Designing a minibinder for a Streptomyces acyl carrier protein

The target was an acyl carrier protein from Streptomyces.

Target sequence: MSSVSGPDLHECLVAHIAEQTALPPEELLPERTFRELDIDSLALVELIVAIENDTGLDLPPELPGVDRDTTLAEAARVLETLSVTAARAPGEGPGEADAGVPHARG

Starting binder: MPPEERREIARRIRRALEERADRGPREARRILRKLWEGLRNEFDEEELREFREILRDAFDEFVRRRRR

Folding the sequences together gives this model.
């Protein structure tokens, strides 16, 4: 049941791109760029959110060094690097607890 | 920004909330913050004002739907 860490993130990325583009996964070659696949900046952020939901990672809203001219292979490497530093279980929230709690009457 | 483009962006954001924020308003707010931070460099100041309104409207609609 344990999976290899590197290929899992690449497969996760490709799966979500395939859903967004309606392309078969075999057409999502590692040398393709997001621009070639007609994926815009809004879609890139949506991909990040989708990957967070599948993996439990907390990813930045822009992957470092990733833009529309980045290839799928490059983006997968960035995700793998971030997964080493961003892997946190959702059992304990981040340390940004609010001291004041607003409440509504009722 | 053109009205058709604004509507399409709003629709995509609402869809993202419906698909990804099942857990509730905290998750919706987290997604919207990520959209804001990821896209704010793509827009000029007037477009950012419109984008902020789109995000706010999407959140208000999300909350309203959950209350009924």
């Amino acid at each position: 049941m344990s999976s290899v860490s590197g290929p899992d993130l690449h497969e996760c990325l490709v799966a979500h791109i395939a859903e967004q583009t309606a392309l078969p996964p075999e057409e999502l070659l590692p040398e393709r760029t997001f621009r070639e696949l007609d994926i815009d900046s809004l879609a890139l952020v949506e991909l990040i959110v989708a990957i967070e939901n599948d993996t439990g990672l907390d990813l930045p809203p822009e992957l470092p060094g990733v833009d529309r001219d980045t290839t799928l292979a490059e983006a997968a490497r960035v995700l793998e690097t971030l997964s080493v530093t961003a892997a946190r279980a959702p059992g304990e929230g981040p340390g940004e607890a609010d001291a004041g709690v607003p409440h509504a009457r009722g | 920004m053109p009205p058709e483009e604004r509507r399409e962006i709003a629709r995509r954001i609402r869809r993202a909330l419906e698909e990804r924020a099942d857990r509730g308003p905290r998750e919706a707010r987290r997604i919207l913050r990520k959209l804001w931070e990821g896209l704010r460099n793509e827009f000029d100041e007037e477009e950012l004002r419109e984008f902020r309104e789109i995000l706010r409207d999407a959140f208000d609609e999300f909350v309203r739907r959950r209350r009924r």

All structures and binding effects here were computed, not measured.

1. The first variant changed the binder's Arg12 to Gln, Arg20 to Lys, Arg33 to Leu and Leu35 to Ile. On the target, Arg12 had formed a salt bridge with Asp40 and rested on Leu42, Arg20 had covered Val49 and Ala50, and Leu35 had met Val45. Arg33 had no lasting contact. The new sequence was predicted to bind more loosely, and the starting design remained the parent. No reliable pose emerged to show which substitution mattered.

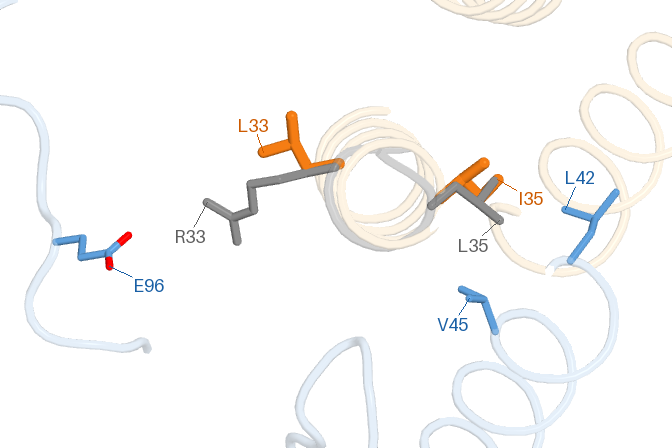
Arg33 to Leu and Leu35 to Ile, overlaid on the parent's pose near target Leu42 and Val45, with old side chains gray, new ones orange and target residues blue. The close-ups each come from a single predicted structure, whose polar contacts are dashed; the text counts only contacts that most of the models share.

2. Next came Arg20 to Gln in the first helix and Glu37 to Leu in the second, where Glu37 had lain against target Pro61. Modeling suggested that the binder retained its affinity, and the parent stayed. Both replacements kept the old packing, and Gln20 hydrogen-bonded to target Asn53. Neither charge seemed essential.

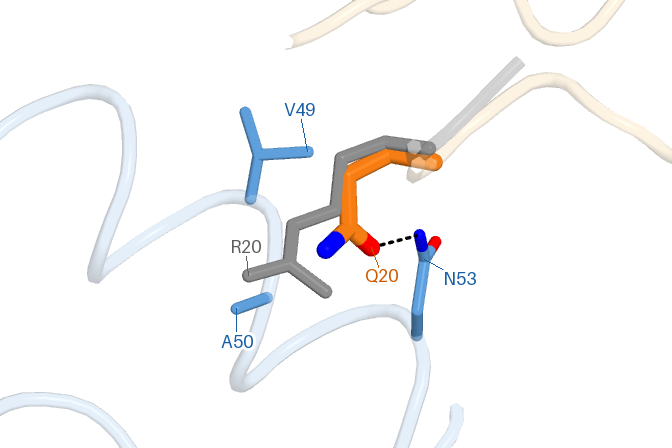
Arg20 to Gln, with target Val49, Ala50 and Asn53.

3. Glu37 to Leu returned with Leu39 to Ala, at a residue that had packed against target Ser41 and Leu42. Predicted binding was severely impaired, with no dependable pose. Since Leu37 had just been tolerated, suspicion fell on Ala39, probably too small to fill the leucine's place.

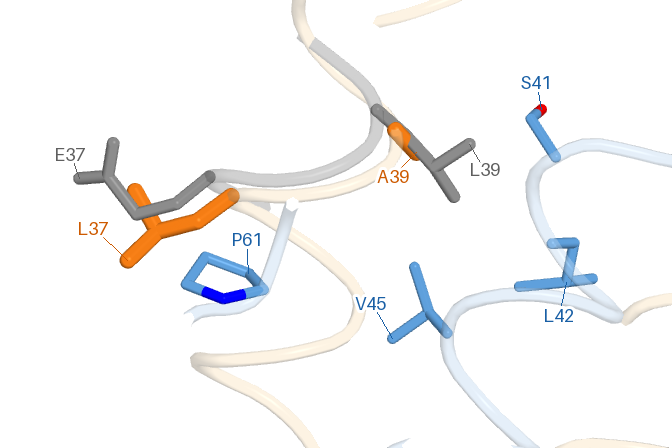
Glu37 to Leu and Leu39 to Ala, with target Ser41, Leu42 and Pro61.

4. Arg12 to Leu, at the partner of target Asp40, was paired with Glu27 to Trp, at a residue that had grazed target Asn53. The verdict was a probable large impairment, and the complex could not be modeled confidently. Leucine cannot form a salt bridge, though the bulky tryptophan may also have interfered.

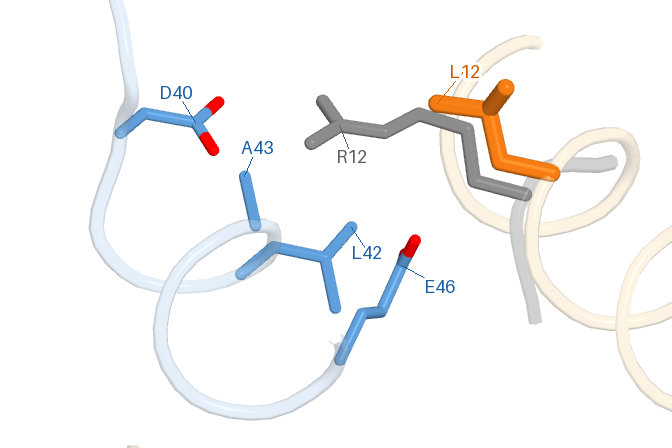
Arg12 to Leu, overlaid on the parent's pose near target Asp40 and Leu42.

5. This variant combined Arg12 to Ala, Arg20 to His, Leu35 to Glu and Gly38 to Val. The first three sat in the interface, while Gly38 had only brushed target Val45, Pro61 and Glu62. It was predicted to perform far worse than the parent and gave no trustworthy pose. Losing the Asp40 salt bridge and placing a charge against target Val45 were both plausible causes.

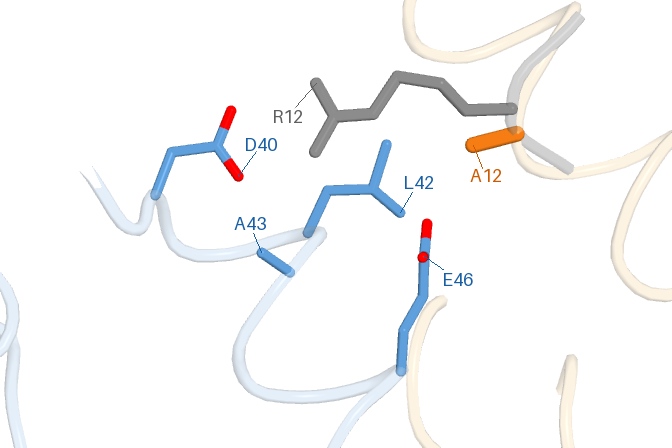
Arg12 to Ala, overlaid on the parent's pose near target Asp40 and Leu42.

6. Arg20 to Met came with Glu27 to Lys, Ile31 to Leu and Glu42 to Leu. Ile31 had shared target Val49 with Arg20, and the binder's Glu42 had hydrogen-bonded to target Ser41. This sequence was expected to bind much more loosely. Leucine cannot make that hydrogen bond, but without a credible pose the cause stayed open.

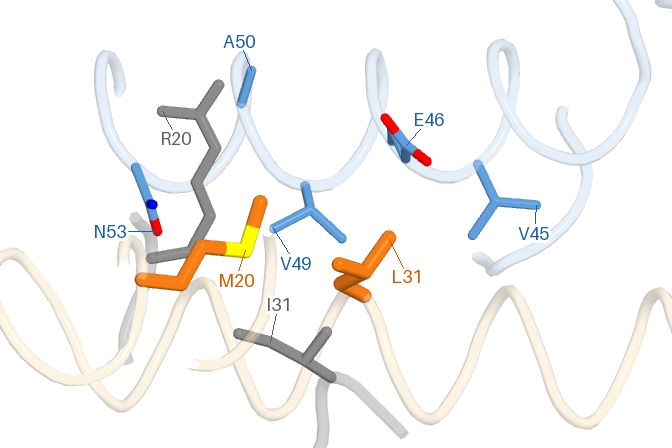
Arg20 to Met and Ile31 to Leu, overlaid on the parent's pose near target Val49, Ala50 and Asn53.

7. Arg14 to Leu and Ala16 to Ile altered first-helix residues that had no consistent contact with the target. Modeling suggested that the binder gained affinity, and this variant became the parent. Leu14 made no steady contact, but Ile16 reached target Glu46, so its larger side chain may have filled an empty space. The binder's Glu19 now also lay close to Glu46, putting like charges together.

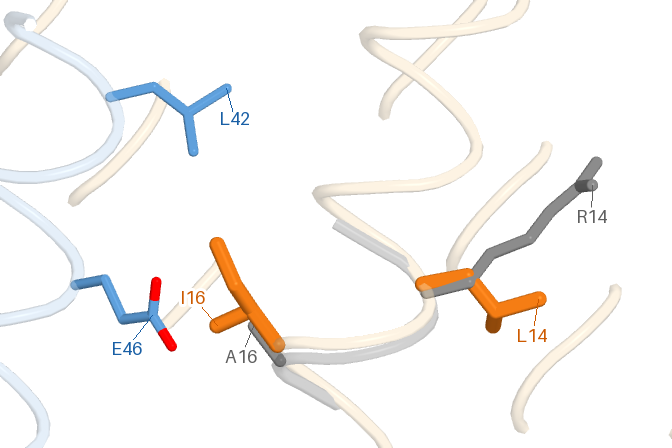
Ala16 to Ile and Arg14 to Leu, with target Leu42 and Glu46.

8. Glu19 to Arg reversed that charge, while Glu27 to Gln changed a residue with no stable contact in this parent. Predicted binding improved, and both substitutions were carried forward. Arg19 formed a salt bridge with target Glu46, Gln27 hydrogen-bonded to target Asn53, and Arg20 settled against Glu46, although the binder's Glu42 lost its packing on target Ser41. Turning repulsion into attraction probably helped, but the substitutions were not tested separately.

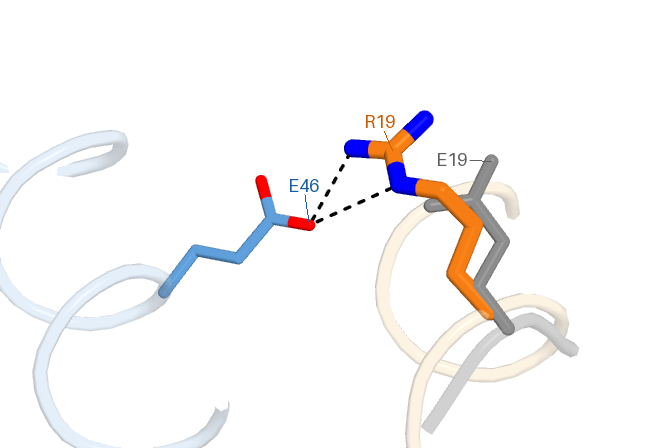
Glu19 to Arg, with target Glu46.

9. Arg20 to Gln was tried with Arg26 to Ala. Arg20 now salt-bridged target Glu46, covered Val49 and Ala50, and used its backbone to hydrogen-bond to Asn53. Arg26 had no regular partner. The result was a probable wash, leaving the parent in place. Gln20 gave up Glu46 but kept the other contacts and added a hydrogen bond to Asn53, which may have compensated.

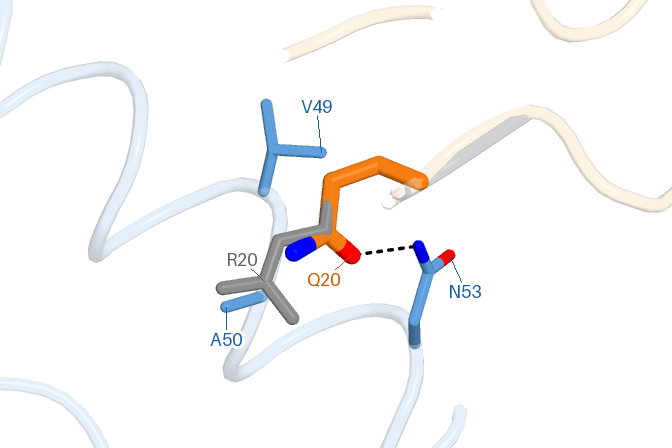
Arg20 to Gln, with the parent overlaid on the variant's pose near target Val49, Ala50 and Asn53.

10. The second helix received Arg30 to His, Leu35 to Phe, Glu37 to Leu and Gly38 to Glu. Arg30 had salt-bridged target Glu52 and Asp58, and Leu35 had nestled against target Leu42 and Val45. Glu37 and Gly38 had lain by Pro61. The variant was predicted to fare far worse than the parent. His30 managed only a hydrogen bond to Glu52, and Glu38 pressed against Val45. Phe35 kept the leucine's partners, but Ile16 lost target Leu42 and Lys34 lost its hydrogen bond to the target's Leu59 backbone. Despite new packing elsewhere, lost salt bridges and crowding probably took a toll.

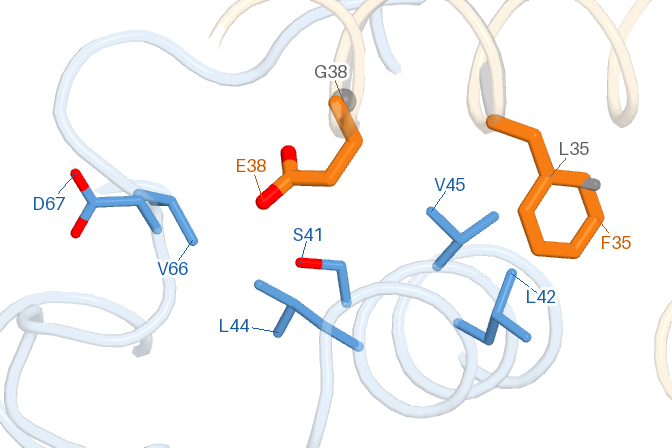
Gly38 to Glu and Leu35 to Phe, with the parent overlaid on the variant's pose near target Leu42 and Val45.

11. Arg12 to Gln and Glu37 to Arg changed the partners of target Asp40 and Pro61, respectively. The sequence was predicted to bind more loosely. Gln12 still touched target Leu42 and Arg37 still touched Pro61, but the Asp40 salt bridge was gone. That loss was the likeliest explanation, though an effect of Arg37 could not be excluded.

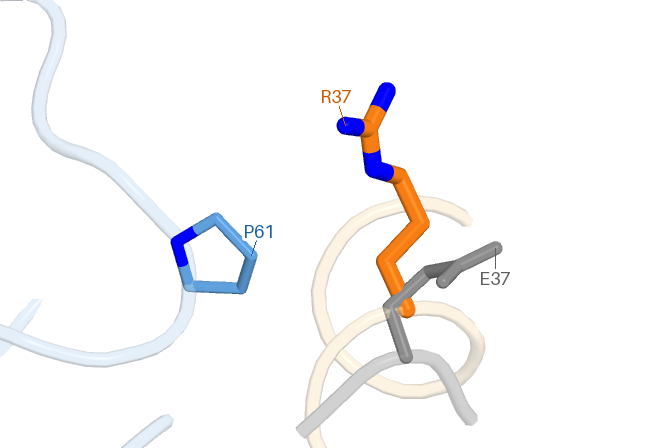
Glu37 to Arg, with target Pro61.

12. Arg26 to Ala and Arg40 to Glu involved second-helix residues without steady target contacts. In the model, affinity held level, and the parent was kept. Neither replacement engaged the target. Arg30 lost its salt bridge to target Glu52, apparently at little cost.

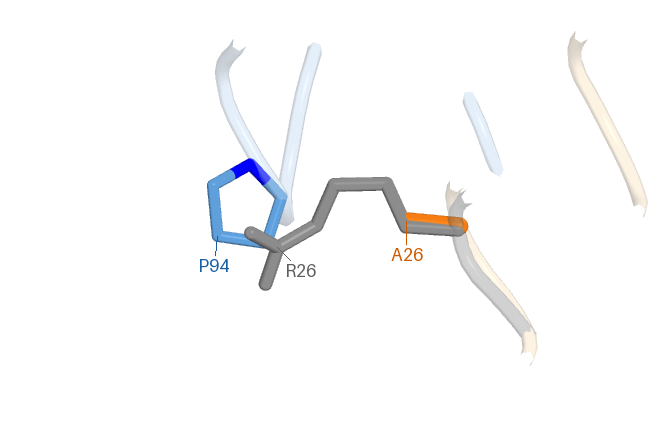
Arg26 to Ala, with the parent overlaid on the variant's pose near target Pro94.

13. Arg20 to Val, Leu35 to Phe, Leu39 to Ile and Glu42 to Leu altered contacts running from target Ser41 to Asn53. Predicted binding was badly impaired. The pose shifted, leaving Val20 touching only Asn53 and Ile39 just skimming target Leu42 and Val45. Phe35 reached Val49, but the hydrogen bond to Ser41 disappeared. Arg12 picked up target Glu46 while Arg19 lost it. The altered side-chain shapes may have prevented the helices from seating as before.

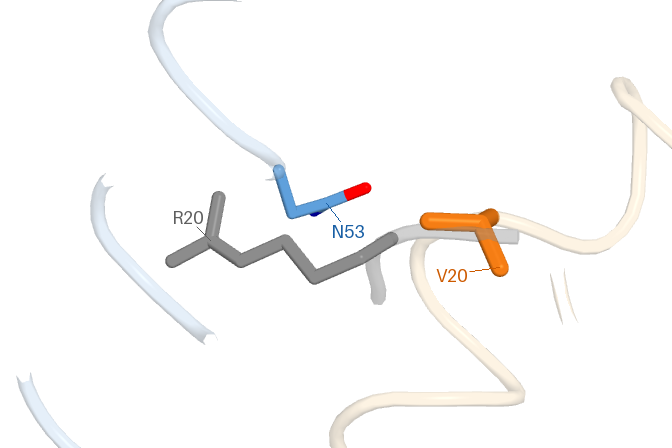
Arg20 to Val, with the parent overlaid on the variant's pose near target Asn53.

14. This variant carried Ile9 to Leu and Trp36 to Phe in the helices, plus Asp22 to Ser and Phe43 to Met in loops. None of the old residues had touched the target consistently. The outcome was a probable improvement, making this the new parent. Leu9 just grazed target Leu42 and the others made no steady contact, so the contacts did not explain the gain.

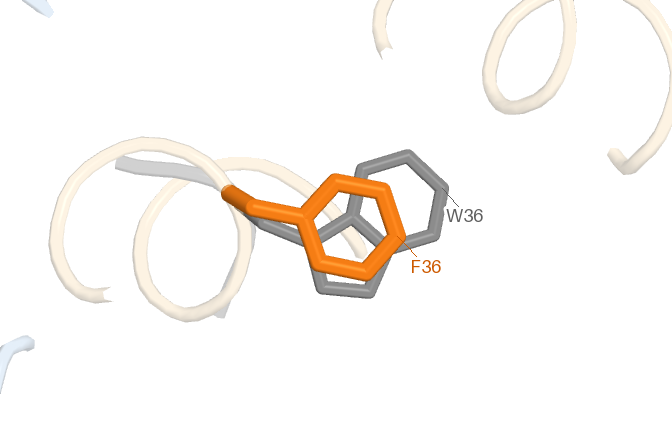
Trp36 to Phe, with no target residue close enough to draw.

15. Arg20 to Gln, facing target Glu46, Val49, Ala50 and Asn53, was joined by Asp44 to Ser, at a loop residue with no lasting contact. The variant was predicted to perform on par with the parent and was not kept. Gln20 preserved the packing and hydrogen-bonded to Glu46 and Asn53, plausibly making up for the salt bridge. Lys34 lost its packing on target Glu52.

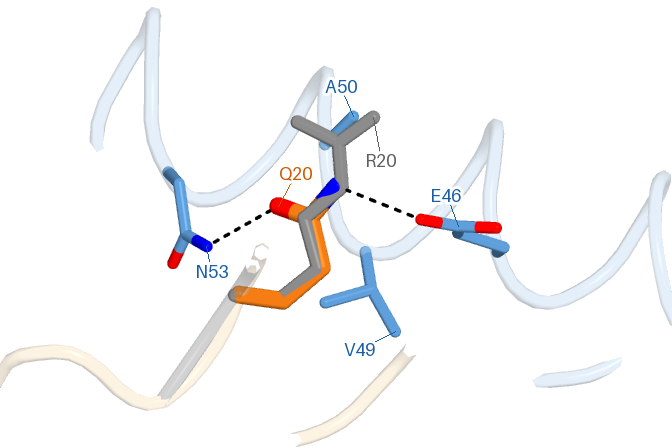
Arg20 to Gln, with the parent overlaid on the variant's pose near target Glu46, Val49, Ala50 and Asn53.

16. Arg12 to Met, Ile16 to Leu, Lys34 to His and Leu35 to Ile came together. Arg12, Ile16 and Leu35 had surrounded target Leu42. Lys34 had packed on target Val45 and Pro61, salt-bridged Glu52 and hydrogen-bonded to the Leu59 backbone. The sequence was expected to bind far more loosely, and no convincing pose appeared. Removing positive charges from beside acidic residues was one possible cause, and reshaping the hydrophobic contacts another.

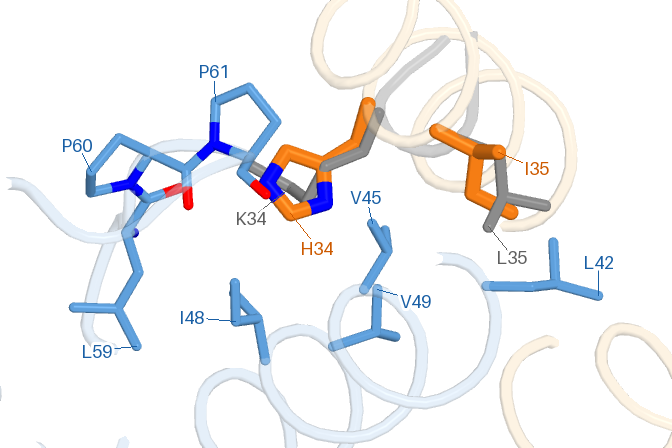
Lys34 to His and Leu35 to Ile, overlaid on the parent's pose near target Leu42, Val45, Leu59 and Pro61.

17. Arg26 to Ala, at a residue without a steady partner, was combined with Glu37 to Leu, beside target Pro61. Modeling suggested that the binder kept its affinity, and the parent stood. Leu37 stayed on Pro61, but the pose shifted and Arg30 lost its salt bridges to target Glu52 and Asp58. Those bridges therefore seemed dispensable here, making their loss a doubtful sole explanation for variant 10.

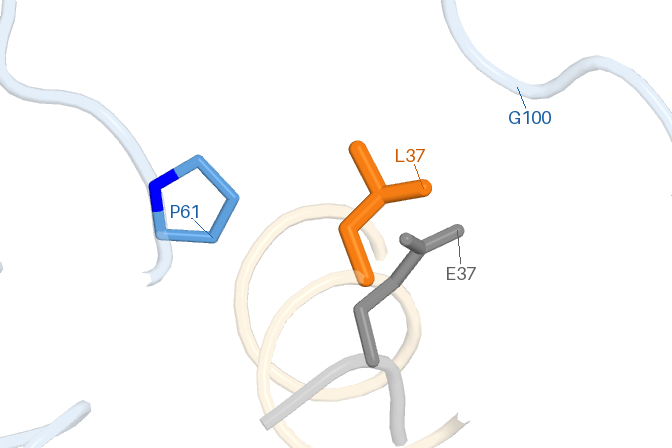
Glu37 to Leu, with target Pro61 and Gly100.

18. Arg20 to Lys and Leu39 to Glu changed the residues covering target Val49 and Ala50 and target Ser41 and Leu42, respectively. Predicted binding was greatly impaired. The binder adopted a different pose, with Lys20 over by target Glu52, Leu59 and Pro61. Glu39 hydrogen-bonded to Ser41 but left Leu42 and sat near the like charge of target Asp40. As with Ala39 and Ile39, losing the leucine's fit may have mattered, though Lys20 could have contributed.

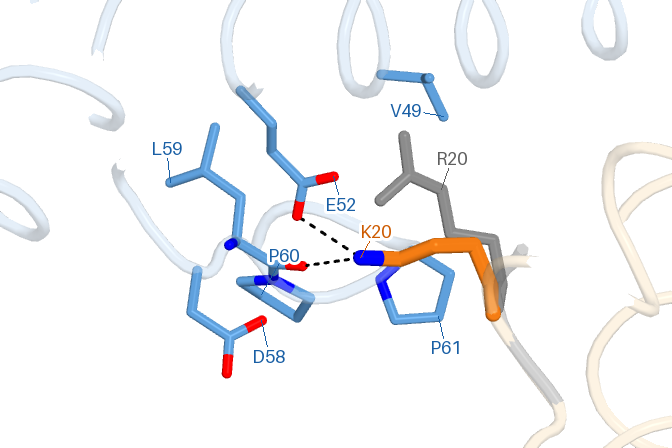
Arg20 to Lys, with the parent overlaid on the variant's pose near target Val49, Glu52, Leu59 and Pro61.

The best design was variant 14, which included the substitutions from variants 7 and 8. It had a confidently modeled interface and was predicted to bind far better than the starting design.

Final binder: MPPEERRELARRILRILERRASRGPRQARRILRKLFEGLRNEMDEEELREFREILRDAFDEFVRRRRR

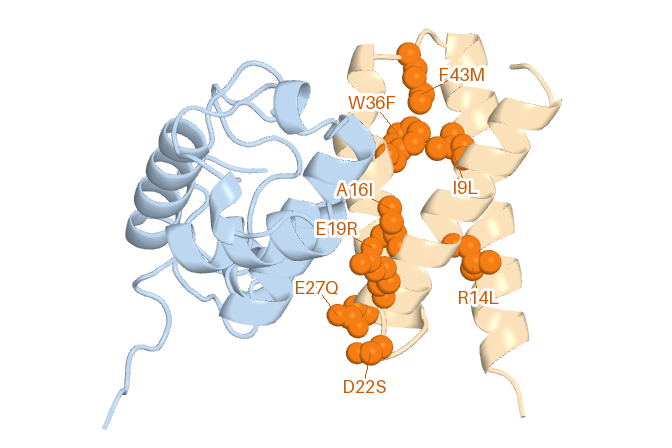
The final complex, with the target pale blue, the binder pale orange and side chains that differ from the start as orange spheres.

For this target, the predictions favored hydrophobic packing bordered by positive charge. The binder's Ile16, Ile31, Leu35 and Leu39 covered target Leu42, Val45 and Val49. Around them, Arg12 paired with target Asp40, Arg19 with Glu46, and Lys34 with Glu52 and the Leu59 backbone. Polar side chains at binder positions 27 and 42 supplied hydrogen bonds to target Asn53 and Ser41. Position 20 accepted Arg or Gln, both able to pack and hydrogen-bond, and position 37 accepted Glu or Leu against target Pro61. Arg30's salt bridges looked less essential.

The predictions argued against acidic side chains near target Asp40 or Glu46, and against enlarging Gly38. Every variant that replaced Arg12, Leu35 or Leu39 also lost predicted affinity, even with similar hydrophobic replacements for the leucines. Those substitutions always came with others, so the case for keeping each residue rested on a recurring pattern.